Interviewer: A histidine flanked by glutamates marks this helical site on hemerythrin from an Acidimicrobiaceae bacterium.

The target sequence is: MDAIELLTGDHDEVRRLFDQFRSASDADNEDQERELQRQIFVELETHTRIEEDVFYPAVKELGVDGLTETVAEGIQEHHVVKVLMREIEDLSDHSVFKAKMTVLIENVEHHAEEEESDIFPQLREHMGQERLDELGDQLAAAK

The starting antibody Fv is: VH: EVQLQQSGAELVKPGASVKLSCTASGFTFTSYKDHWVKQRPEQGLEWIGRINSKTGKTRYDPKFQGKATITADTSSNSAYLQVSSLTSEDTAVYYCARGPFSSSKKNYWGQGTSVTVSS VL: DIQMTQTTSSLSASLGDRVTISCRASQDVIGKLNWYQQKPDGTVKLLIYYGALFQSGVPSRFSGSGSGTDYSLTISNLEQEDVATYFCQQGLNFGLTFGGGTKLEIK

Here is the predicted structure of the unmutated complex.
Amino acid sequence: MDAIELLTGDHDEVRRLFDQFRSASDADNEDQERELQRQIFVELETHTRIEEDVFYPAVKELGVDGLTETVAEGIQEHHVVKVLMREIEDLSDHSVFKAKMTVLIENVEHHAEEEESDIFPQLREHMGQERLDELGDQLAAAK
Amino acid sequence: EVQLQQSGAELVKPGASVKLSCTASGFTFTSYKDHWVKQRPEQGLEWIGRINSKTGKTRYDPKFQGKATITADTSSNSAYLQVSSLTSEDTAVYYCARGPFSSSKKNYWGQGTSVTVSS
Amino acid sequence: DIQMTQTTSSLSASLGDRVTISCRASQDVIGKLNWYQQKPDGTVKLLIYYGALFQSGVPSRFSGSGSGTDYSLTISNLEQEDVATYFCQQGLNFGLTFGGGTKLEIK
């Protein structure tokens, strides 16, 4: 499993959890909302950490024009997600909880789409398959 | 590069409706949100709402709910803003903007369309 | 709703001056703050995004700073082409919520 397949798999798992959260939220199932929120946060914490520690440094090493700026933007998007996660964990007001989860989900979906549309094609073009496989092993080991 | 071309100036009567268009060219094939922004003379910019071009879902600022209708036609890379029950308060320049608001690389603006509501 | 406030509506300065335009959000926008330039002809252009990151082609005399609820745009070495209205905009909740704008003129 190369790096792009691994990270896309992480994005797809998070999207699956988002769909389940939306269903639970539409049904006002507060217990299920909180369980899904907890599962989402575990996935997001792991995903953002391996991207920052392993993936983004490798992307910057390619030296492709614009990728350093794209990585910097991604790190700021991770910061937004981390702040929102901290705020959501301590919330007791259900209407504010729902609102902040909606903002979180939208920011994560945006971030995933940007990586898939901008970064991943650049890696396919400029990083050989052998390096992508090696990076995938490094990402898996970092989890 | 993406370019957004908006429809021409409109002179309309109170009580009527107007439909403005915004057509993208030179874009890469990615999902975008199309936003509409209002600017009255000597006033600031007001967000009206947006449409997700892929899903067709809309969101509106509460004060434009029921007043504005945003639609899209992906086959022509176009978005539309309809403003109904026009009054003098609707006299403004209307801008379309395309892109996620958290990413500057894909945040493009049209040239604006002037709408004048005259009794 | 997040409210964006620019308390200075107009500002007059001399060529070569350093000017600072302030923006305040009604709540923490977690750095999702953009700055736009609107030229007198109506043309709108993004200058600074995420509080301090530069759009390609923006002169280095523009800089952004701030965090939380308080942000600023600084123009060093003011030039005639900088005559414009400057808007801040928050992007946290996917609305394009703008400040009231600060009109900059050269005296």
């Amino acid at each position: 499993m190369d790096a792009i397949e691994l990270l896309t798999g992480d994005h797809d798992e998070v999207r699956r959890l988002f769909d389940q959260f939306r269903s639970a939220s539409d049904a006002d199932n507060e217990d299920q909302e909180r369980e899904l929120q907890r599962q989402i946060f575990v996935e997001l914490e792991t995903h953002t950490r391996i991207e920052e520690d392993v993936f983004y440094p490798a992307v910057k090493e390619l030296g492709v024009d614009g990728l350093t700026e794209t990585v910097a933007e991604g790190i700021q998007e991770h910061h937004v997600v981390k702040v929102l996660m901290r705020e959501i964990e301590d919330l007791s007001d259900h209407s504010v909880f729902k609102a902040k989860m909606t903002v979180l989900i939208e920011n994560v979906e945006h971030h995933a789409e940007e990586e898939e549309s901008d970064i991943f094609p650049q890696l396919r073009e400029h990083m050989g398959q052998e390096r992508l496989d090696e990076l995938g092993d490094q990402l898996a080991a970092a989890k | 590069e993406v370019q957004l071309q908006q429809s021409g100036a409109e002179l309309v009567k109170p009580g009527a409706s107007v439909k403005l268009s915004c057509t993208a060219s030179g874009f890469t094939f990615t999902s975008y949100k199309d936003h509409w922004v209002k600017q009255r003379p000597e006033q600031g910019l007001e967000w009206i709402g947006r449409i997700n071009s892929k899903t067709g879902k809309t969101r509106y600022d509460p004060k434009f709910q029921g007043k504005a209708t945003i639609t899209a036609d992906t086959s022509s890379n176009s978005a539309y803003l309809q403003v109904s029950s026009l009054t003098s308060e609707d006299t403004a320049v209307y801008y379309c903007a395309r892109g996620p608001f958290s990413s500057s690389k894909k945040n493009y603006w049209g040239q604006g369309t002037s709408v004048t509501v005259s009794s | 709703d997040i409210q964006m406030t620019q308390t200075t509506s107009s500002l007059s300065a001399s060529l070569g001056d350093r000017v600072t335009i302030s923006c305040r959000a009604s709540q923490d926008v977690i750095g999702k703050l953009n700055w736009y330039q609107q030229k007198p002809d109506g043309t709108v252009k993004l200058l600074i995004y995420y509080g301090a990151l530069f759009q390609s082609g923006v002169p280095s005399r523009f800089s952004g700073s701030g965090s939380g609820t308080d942000y600023s745009l600084t123009i060093s070495n003011l030039e005639q082409e900088d005559v414009a209205t400057y808007f801040c905009q928050q992007g946290l909740n996917f609305g394009l919520t703008f400040g009231g704008g600060t009109k900059l003129e050269i005296k």

How do the two meet?

Designer: Every structure and binding outcome here is computed, not measured. Numbering runs sequentially along each chain, and antibody residues carry VH or VL, while unprefixed residues are the target's. That histidine is His110. CDR-H3 reaches it and the acidic Glu73, Glu114 and Asp118, while VL covers a hydrophobic patch around Val80 and Val103.

Interviewer: What does VH S103K + VL Y50K do?

Designer: Predicted affinity decreases. Originally, VH Ser103 hydrogen-bonds to Glu73 and VL Tyr50 in CDR-L2 rests against Gln76. The candidate cannot be placed reliably, so its contacts are unknown. Adding positive charge to face an acidic target is apparently not enough.

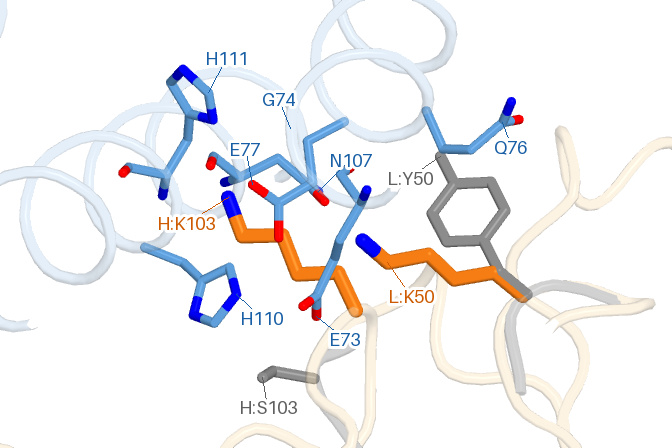
VH S103K + VL Y50K laid onto the earlier pose near Glu73 and Gln76, with old side chains gray, new ones orange and target residues blue. Here and below, any dashes link polar atoms that lie close in one sampled model; only those that persist from model to model count as bonds in the text.

Interviewer: And VH S102N + VL K32G?

Designer: This also decreases predicted affinity. VH Ser102 hydrogen-bonds to His110, while VL Lys32 in CDR-L1 lies against Val80 and hydrogen-bonds to Asn107. Glycine has no side chain for either job, but with an uncertain pose and paired mutations, the cause stays open.

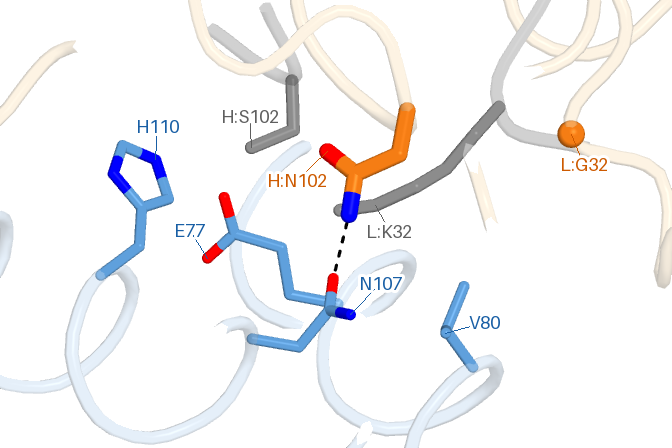
VH S102N + VL K32G with Val80, Asn107 and His110.

Interviewer: What about VH S104P + VL K32I?

Designer: Predicted affinity decreases, so the start remains the running best. VH Ser104 only grazes Glu73, and no dependable pose emerges for the replacements. Proline may constrain the loop, and isoleucine's side chain cannot make lysine's hydrogen bond.

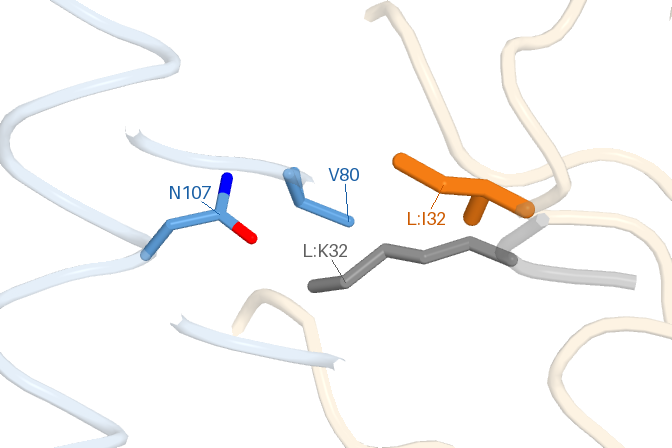
VL K32I beside Val80 and Asn107.

Interviewer: How does VH N52K + S102G + K106R fare?

Designer: Predicted affinity increases, making this the running best. VH Arg106 keeps lysine's salt bridges to Glu114 and Asp118 and adds Glu73, plausibly because its broad guanidinium group can span several carboxylates. VH Gly102 gives up the His110 bond, and VH Lys52 in CDR-H2 brushes Glu113, where asparagine had no stable contact. Elsewhere, VH Phe29 settles against Asp118. No mutation can be credited alone.

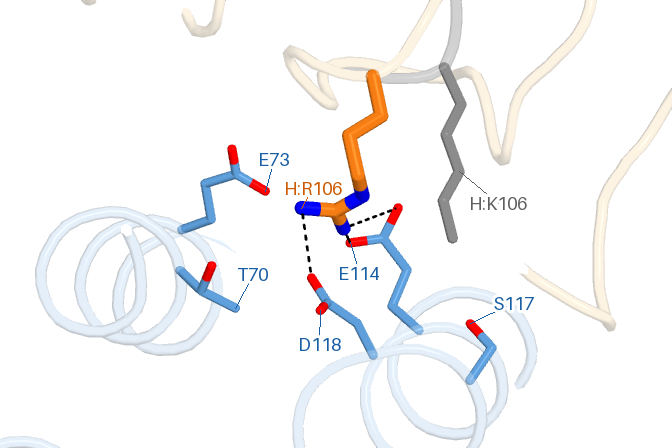
VH K106R among Glu73, Glu114 and Asp118.

Interviewer: On that background, what does VL K32M do?

Designer: It decreases predicted affinity. The pose is unresolved. Methionine is long enough to cover Val80 in principle, so I infer that lysine's charged tip, which bonds to Asn107, matters.

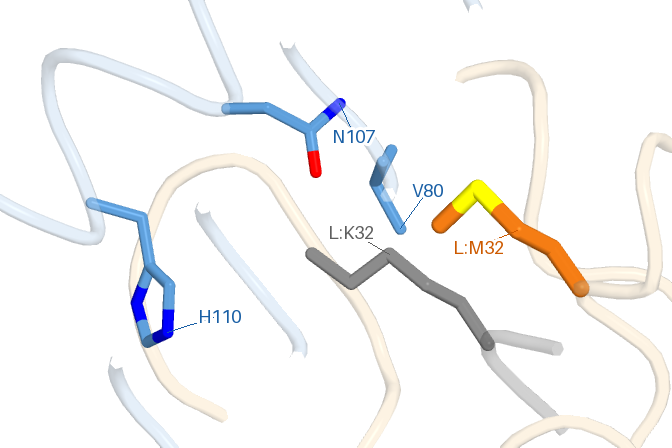
VL K32M near Val80, Asn107 and His110.

Interviewer: And VL K32N?

Designer: Predicted affinity decreases sharply. Again there is no trustworthy pose. Asparagine can hydrogen-bond but is short and neutral. Taken with methionine, this suggests the position needs both reach and charge, and VL Lys32 stays.

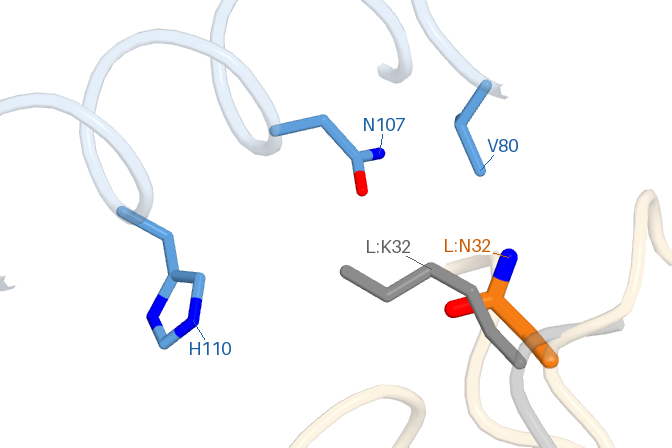
VL K32N near Val80, Asn107 and His110.

Interviewer: What happens with VH K33Y + P100L + K105R?

Designer: There is a large increase in predicted affinity, and all three carry forward. In CDR-H1, VH Tyr33 packs against His110, which lysine only skimmed. VH Arg105 retains contact with Glu69 and adds hydrogen bonds to Thr70 and the Gly66 backbone. VH Leu100 loses proline's contact with Glu114, but neighbouring VH Phe101 now meets His110. Aromatic rings around the histidine and arginine's extra bonds may both contribute.

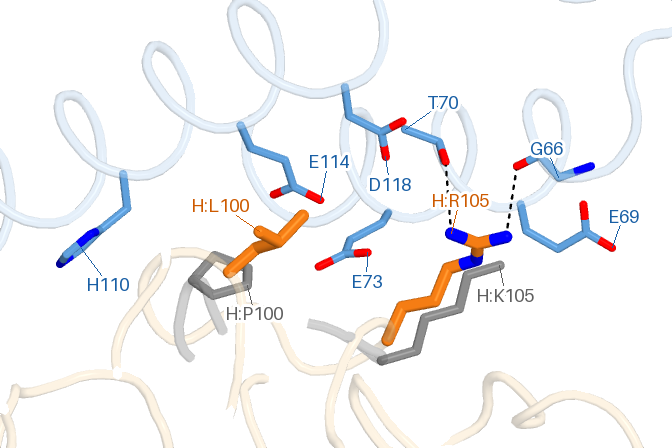
VH P100L + K105R with Gly66, Glu69, Thr70 and Glu114.

Interviewer: What about VL F94Y, in CDR-L3?

Designer: Predicted affinity increases, and the tyrosine is kept. The ring stays against Glu106 but leaves His110. Meanwhile, VH Tyr33 gains a hydrogen bond to Glu113 and VL Asn93 meets Val103. The added hydroxyl shows no bond of its own to the target, so the benefit may be indirect.

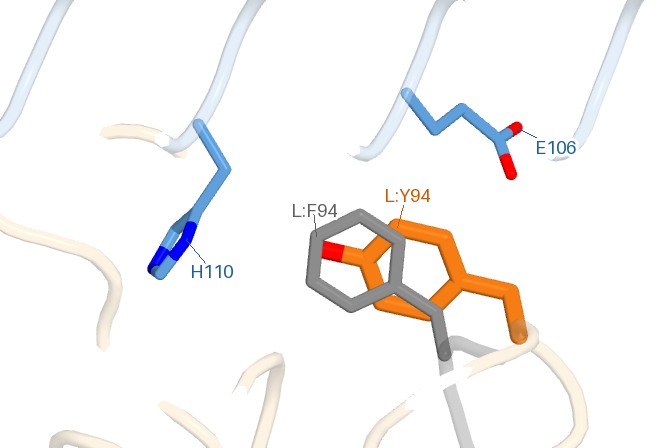
VL F94Y beside Glu106 and His110.

Interviewer: And VH N107G + VL N93A?

Designer: The pair increases predicted affinity and joins the running best. VH position 107 has no lasting target contact either way, and VL Ala93 touches Val103 less than asparagine does. The contacts do not explain this gain.

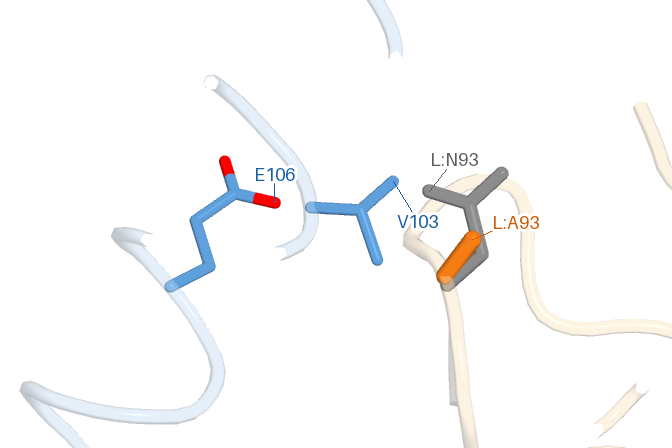
VL N93A near Val103 and Glu106.

Interviewer: How does VH S103R + VL F54L compare?

Designer: Predicted affinity is essentially unchanged, and neither is adopted. VH Arg103 leans on Glu73, whereas serine has no stable contact in this background, but no salt bridge forms. VL position 54 stays off the target.

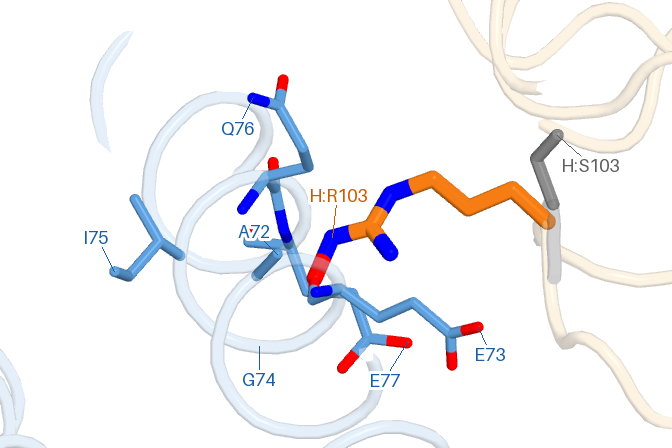
VH S103R near Glu73, Gln76 and Glu77.

Interviewer: What does VH R106K + VL Y94S give?

Designer: A steep decrease in predicted affinity. VH Arg106's salt bridges to Glu114 and Asp118 give way to a faint touch on Asp118. VL Ser94 replaces ring packing on Glu106 with hydrogen bonds, and VH Tyr33 loses its hold on His110 and Glu113. The new bonds seem unable to offset those losses.

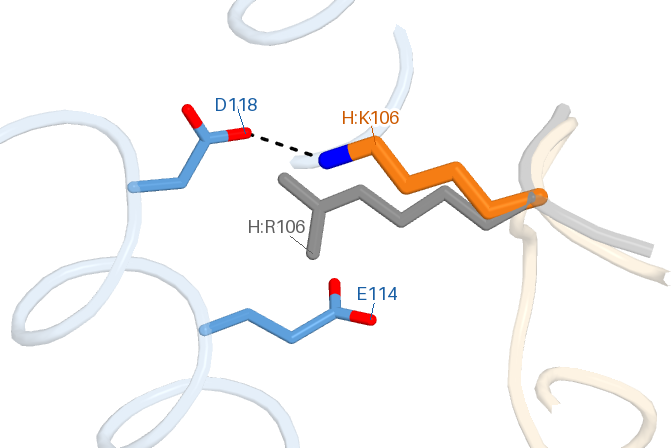
VH R106K with Glu114 and Asp118.

Interviewer: And VH R105H alone?

Designer: Predicted affinity holds level, so arginine stays. Histidine drops the bonds to Gly66 and Thr70 and the Glu73 salt bridge, yet still lies against Glu69 and Glu73 and hydrogen-bonds to the latter. A full positive charge appears dispensable here.

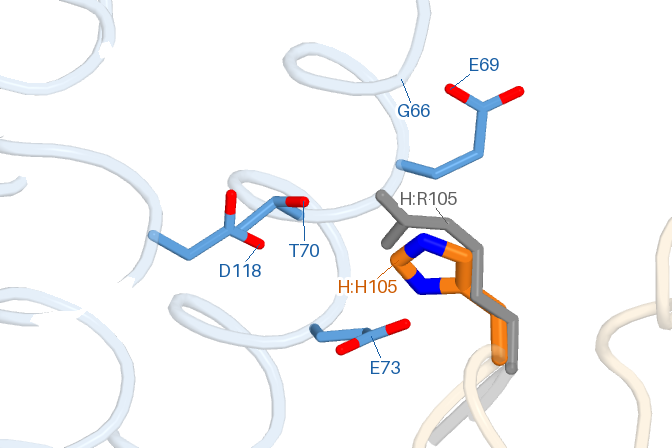
VH R105H with Gly66, Glu69, Thr70 and Glu73.

Interviewer: What about VH R105S + R106N?

Designer: Predicted affinity decreases greatly. No reliable pose remains. Short, neutral side chains cannot reproduce the arginines' salt bridges to Glu73, Glu114 and Asp118. Since VH position 105 tolerates histidine, I suspect the loss of VH Arg106, though serine may also be too small.

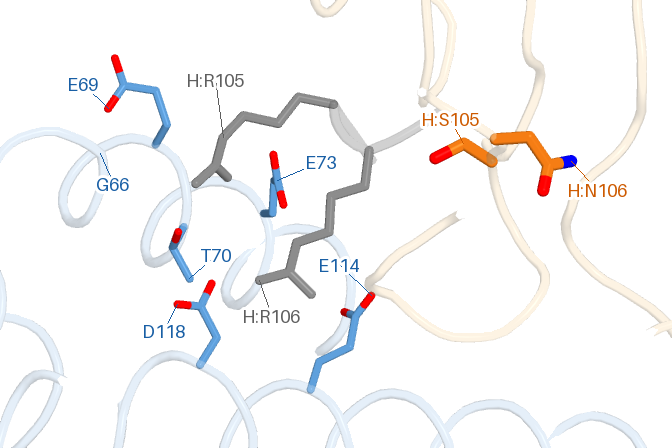
VH R105S + R106N laid onto the earlier pose near Glu73, Glu114 and Asp118.

Interviewer: How does VL L53F + Q55K do, in CDR-L2?

Designer: It increases predicted affinity and becomes the running best. VL Phe53 lies against Ala72 and Gln76, where leucine made no persistent contact, while VL position 55 remains unengaged. VH Ser104 gains bonds to Glu69 and Glu73, and Glu113 bonds to VH Ser31 in place of VH Tyr33 and VH Lys52. The new packing may help, as may lysine's long-range attraction to an acidic surface.

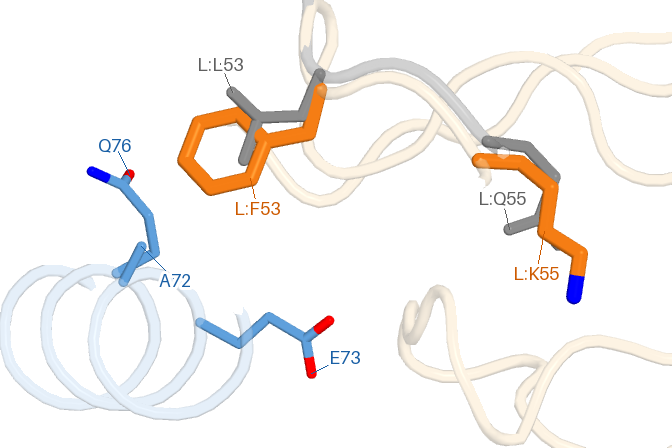
VL L53F + Q55K with Ala72, Glu73 and Gln76.

Interviewer: And VH S31N + VL F53M?

Designer: There is no appreciable change in predicted affinity, and the running best stands. VL Met53 covers Ala72 and Gln76 too, suggesting that a ring is optional. VH Asn31 trades serine's Glu113 bond for a backbone hydrogen bond to Ser117, while VH Tyr33 and VH Lys52 regain Glu113, perhaps compensating.

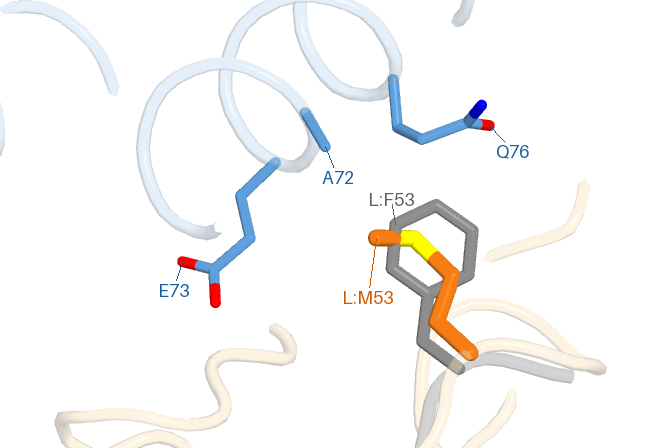
VL F53M beside Ala72 and Gln76.

Interviewer: What happens with VH S31N + S104R + R106N?

Designer: Predicted affinity decreases, so the candidate is dropped. VH Asn106 scarcely reaches Glu114, losing arginine's salt bridge there and its bond to Ser117. VH Arg104 spreads over Gly66, Glu69 and Glu73 but lacks serine's bond to Glu69, and VH Asn31 only grazes Glu113 and Ser117. An arginine nearby seems no substitute for VH Arg106.

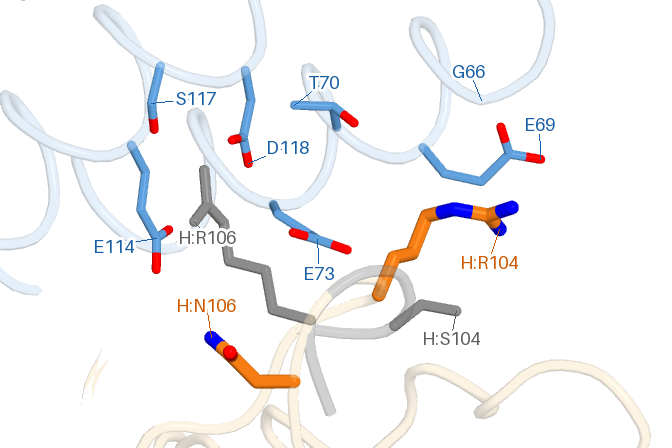
VH S104R + R106N with Glu69, Glu73, Glu114 and Ser117.

Interviewer: And VH S103V + VL G91D?

Designer: Predicted affinity decreases markedly. VH Ser103 hydrogen-bonds to Glu73 in this background, and valine loses that contact. VL Gly91 lightly touches Asn107, while aspartate finds no steady partner. Arginine was tolerated at VH position 103, so the added bulk and negative charge in VL may matter more, but the effects are not separated.

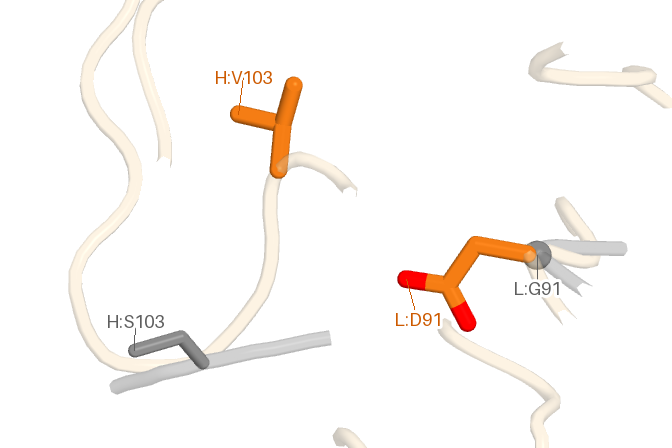
VH S103V + VL G91D, with the old binder laid onto the new pose.

Interviewer: Which design comes out best overall?

Designer: The candidate that adds VL L53F + Q55K, with predicted affinity far above the start and a confidently modelled interface. Altogether it carries VH K33Y + N52K + P100L + S102G + K105R + K106R + N107G and VL L53F + Q55K + N93A + F94Y.

Its sequence is: VH: EVQLQQSGAELVKPGASVKLSCTASGFTFTSYYDHWVKQRPEQGLEWIGRIKSKTGKTRYDPKFQGKATITADTSSNSAYLQVSSLTSEDTAVYYCARGLFGSSRRGYWGQGTSVTVSS VL: DIQMTQTTSSLSASLGDRVTISCRASQDVIGKLNWYQQKPDGTVKLLIYYGAFFKSGVPSRFSGSGSGTDYSLTISNLEQEDVATYFCQQGLAYGLTFGGGTKLEIK

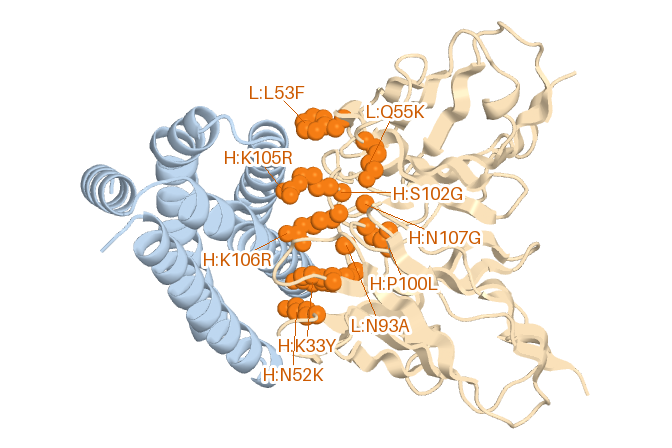
The whole complex, with the target pale blue, the binder pale orange and side chains that differ from the start as orange spheres.

Interviewer: So what does this target want from a binder?

Designer: The predictions favor long, positive side chains in particular places: arginine at VH 106 facing Glu114, and lysine at VL 32 across Val80. VH Arg105, which ends up paired with Asp118, looks more flexible, having accepted histidine in an earlier background. Small hydrogen-bonding residues at VH 103 and 104 suit Glu73 and Glu69.

They also favor aromatic packing, with VH Tyr33 and VH Phe101 around His110, VL Tyr94 on Glu106, and VL Tyr49 and VL Tyr50 along Glu73. Phenylalanine or methionine at VL 53 covers Ala72 and Gln76. VL Ile30 and VL Leu92 occupy the hydrophobic patch, though neither is varied.

The predictions argue against neutral replacements for VL Lys32. From combined mutations only, they also discourage shortening VH Arg106, removing the rings at VL 50 or 94, and putting an acid at VL 91.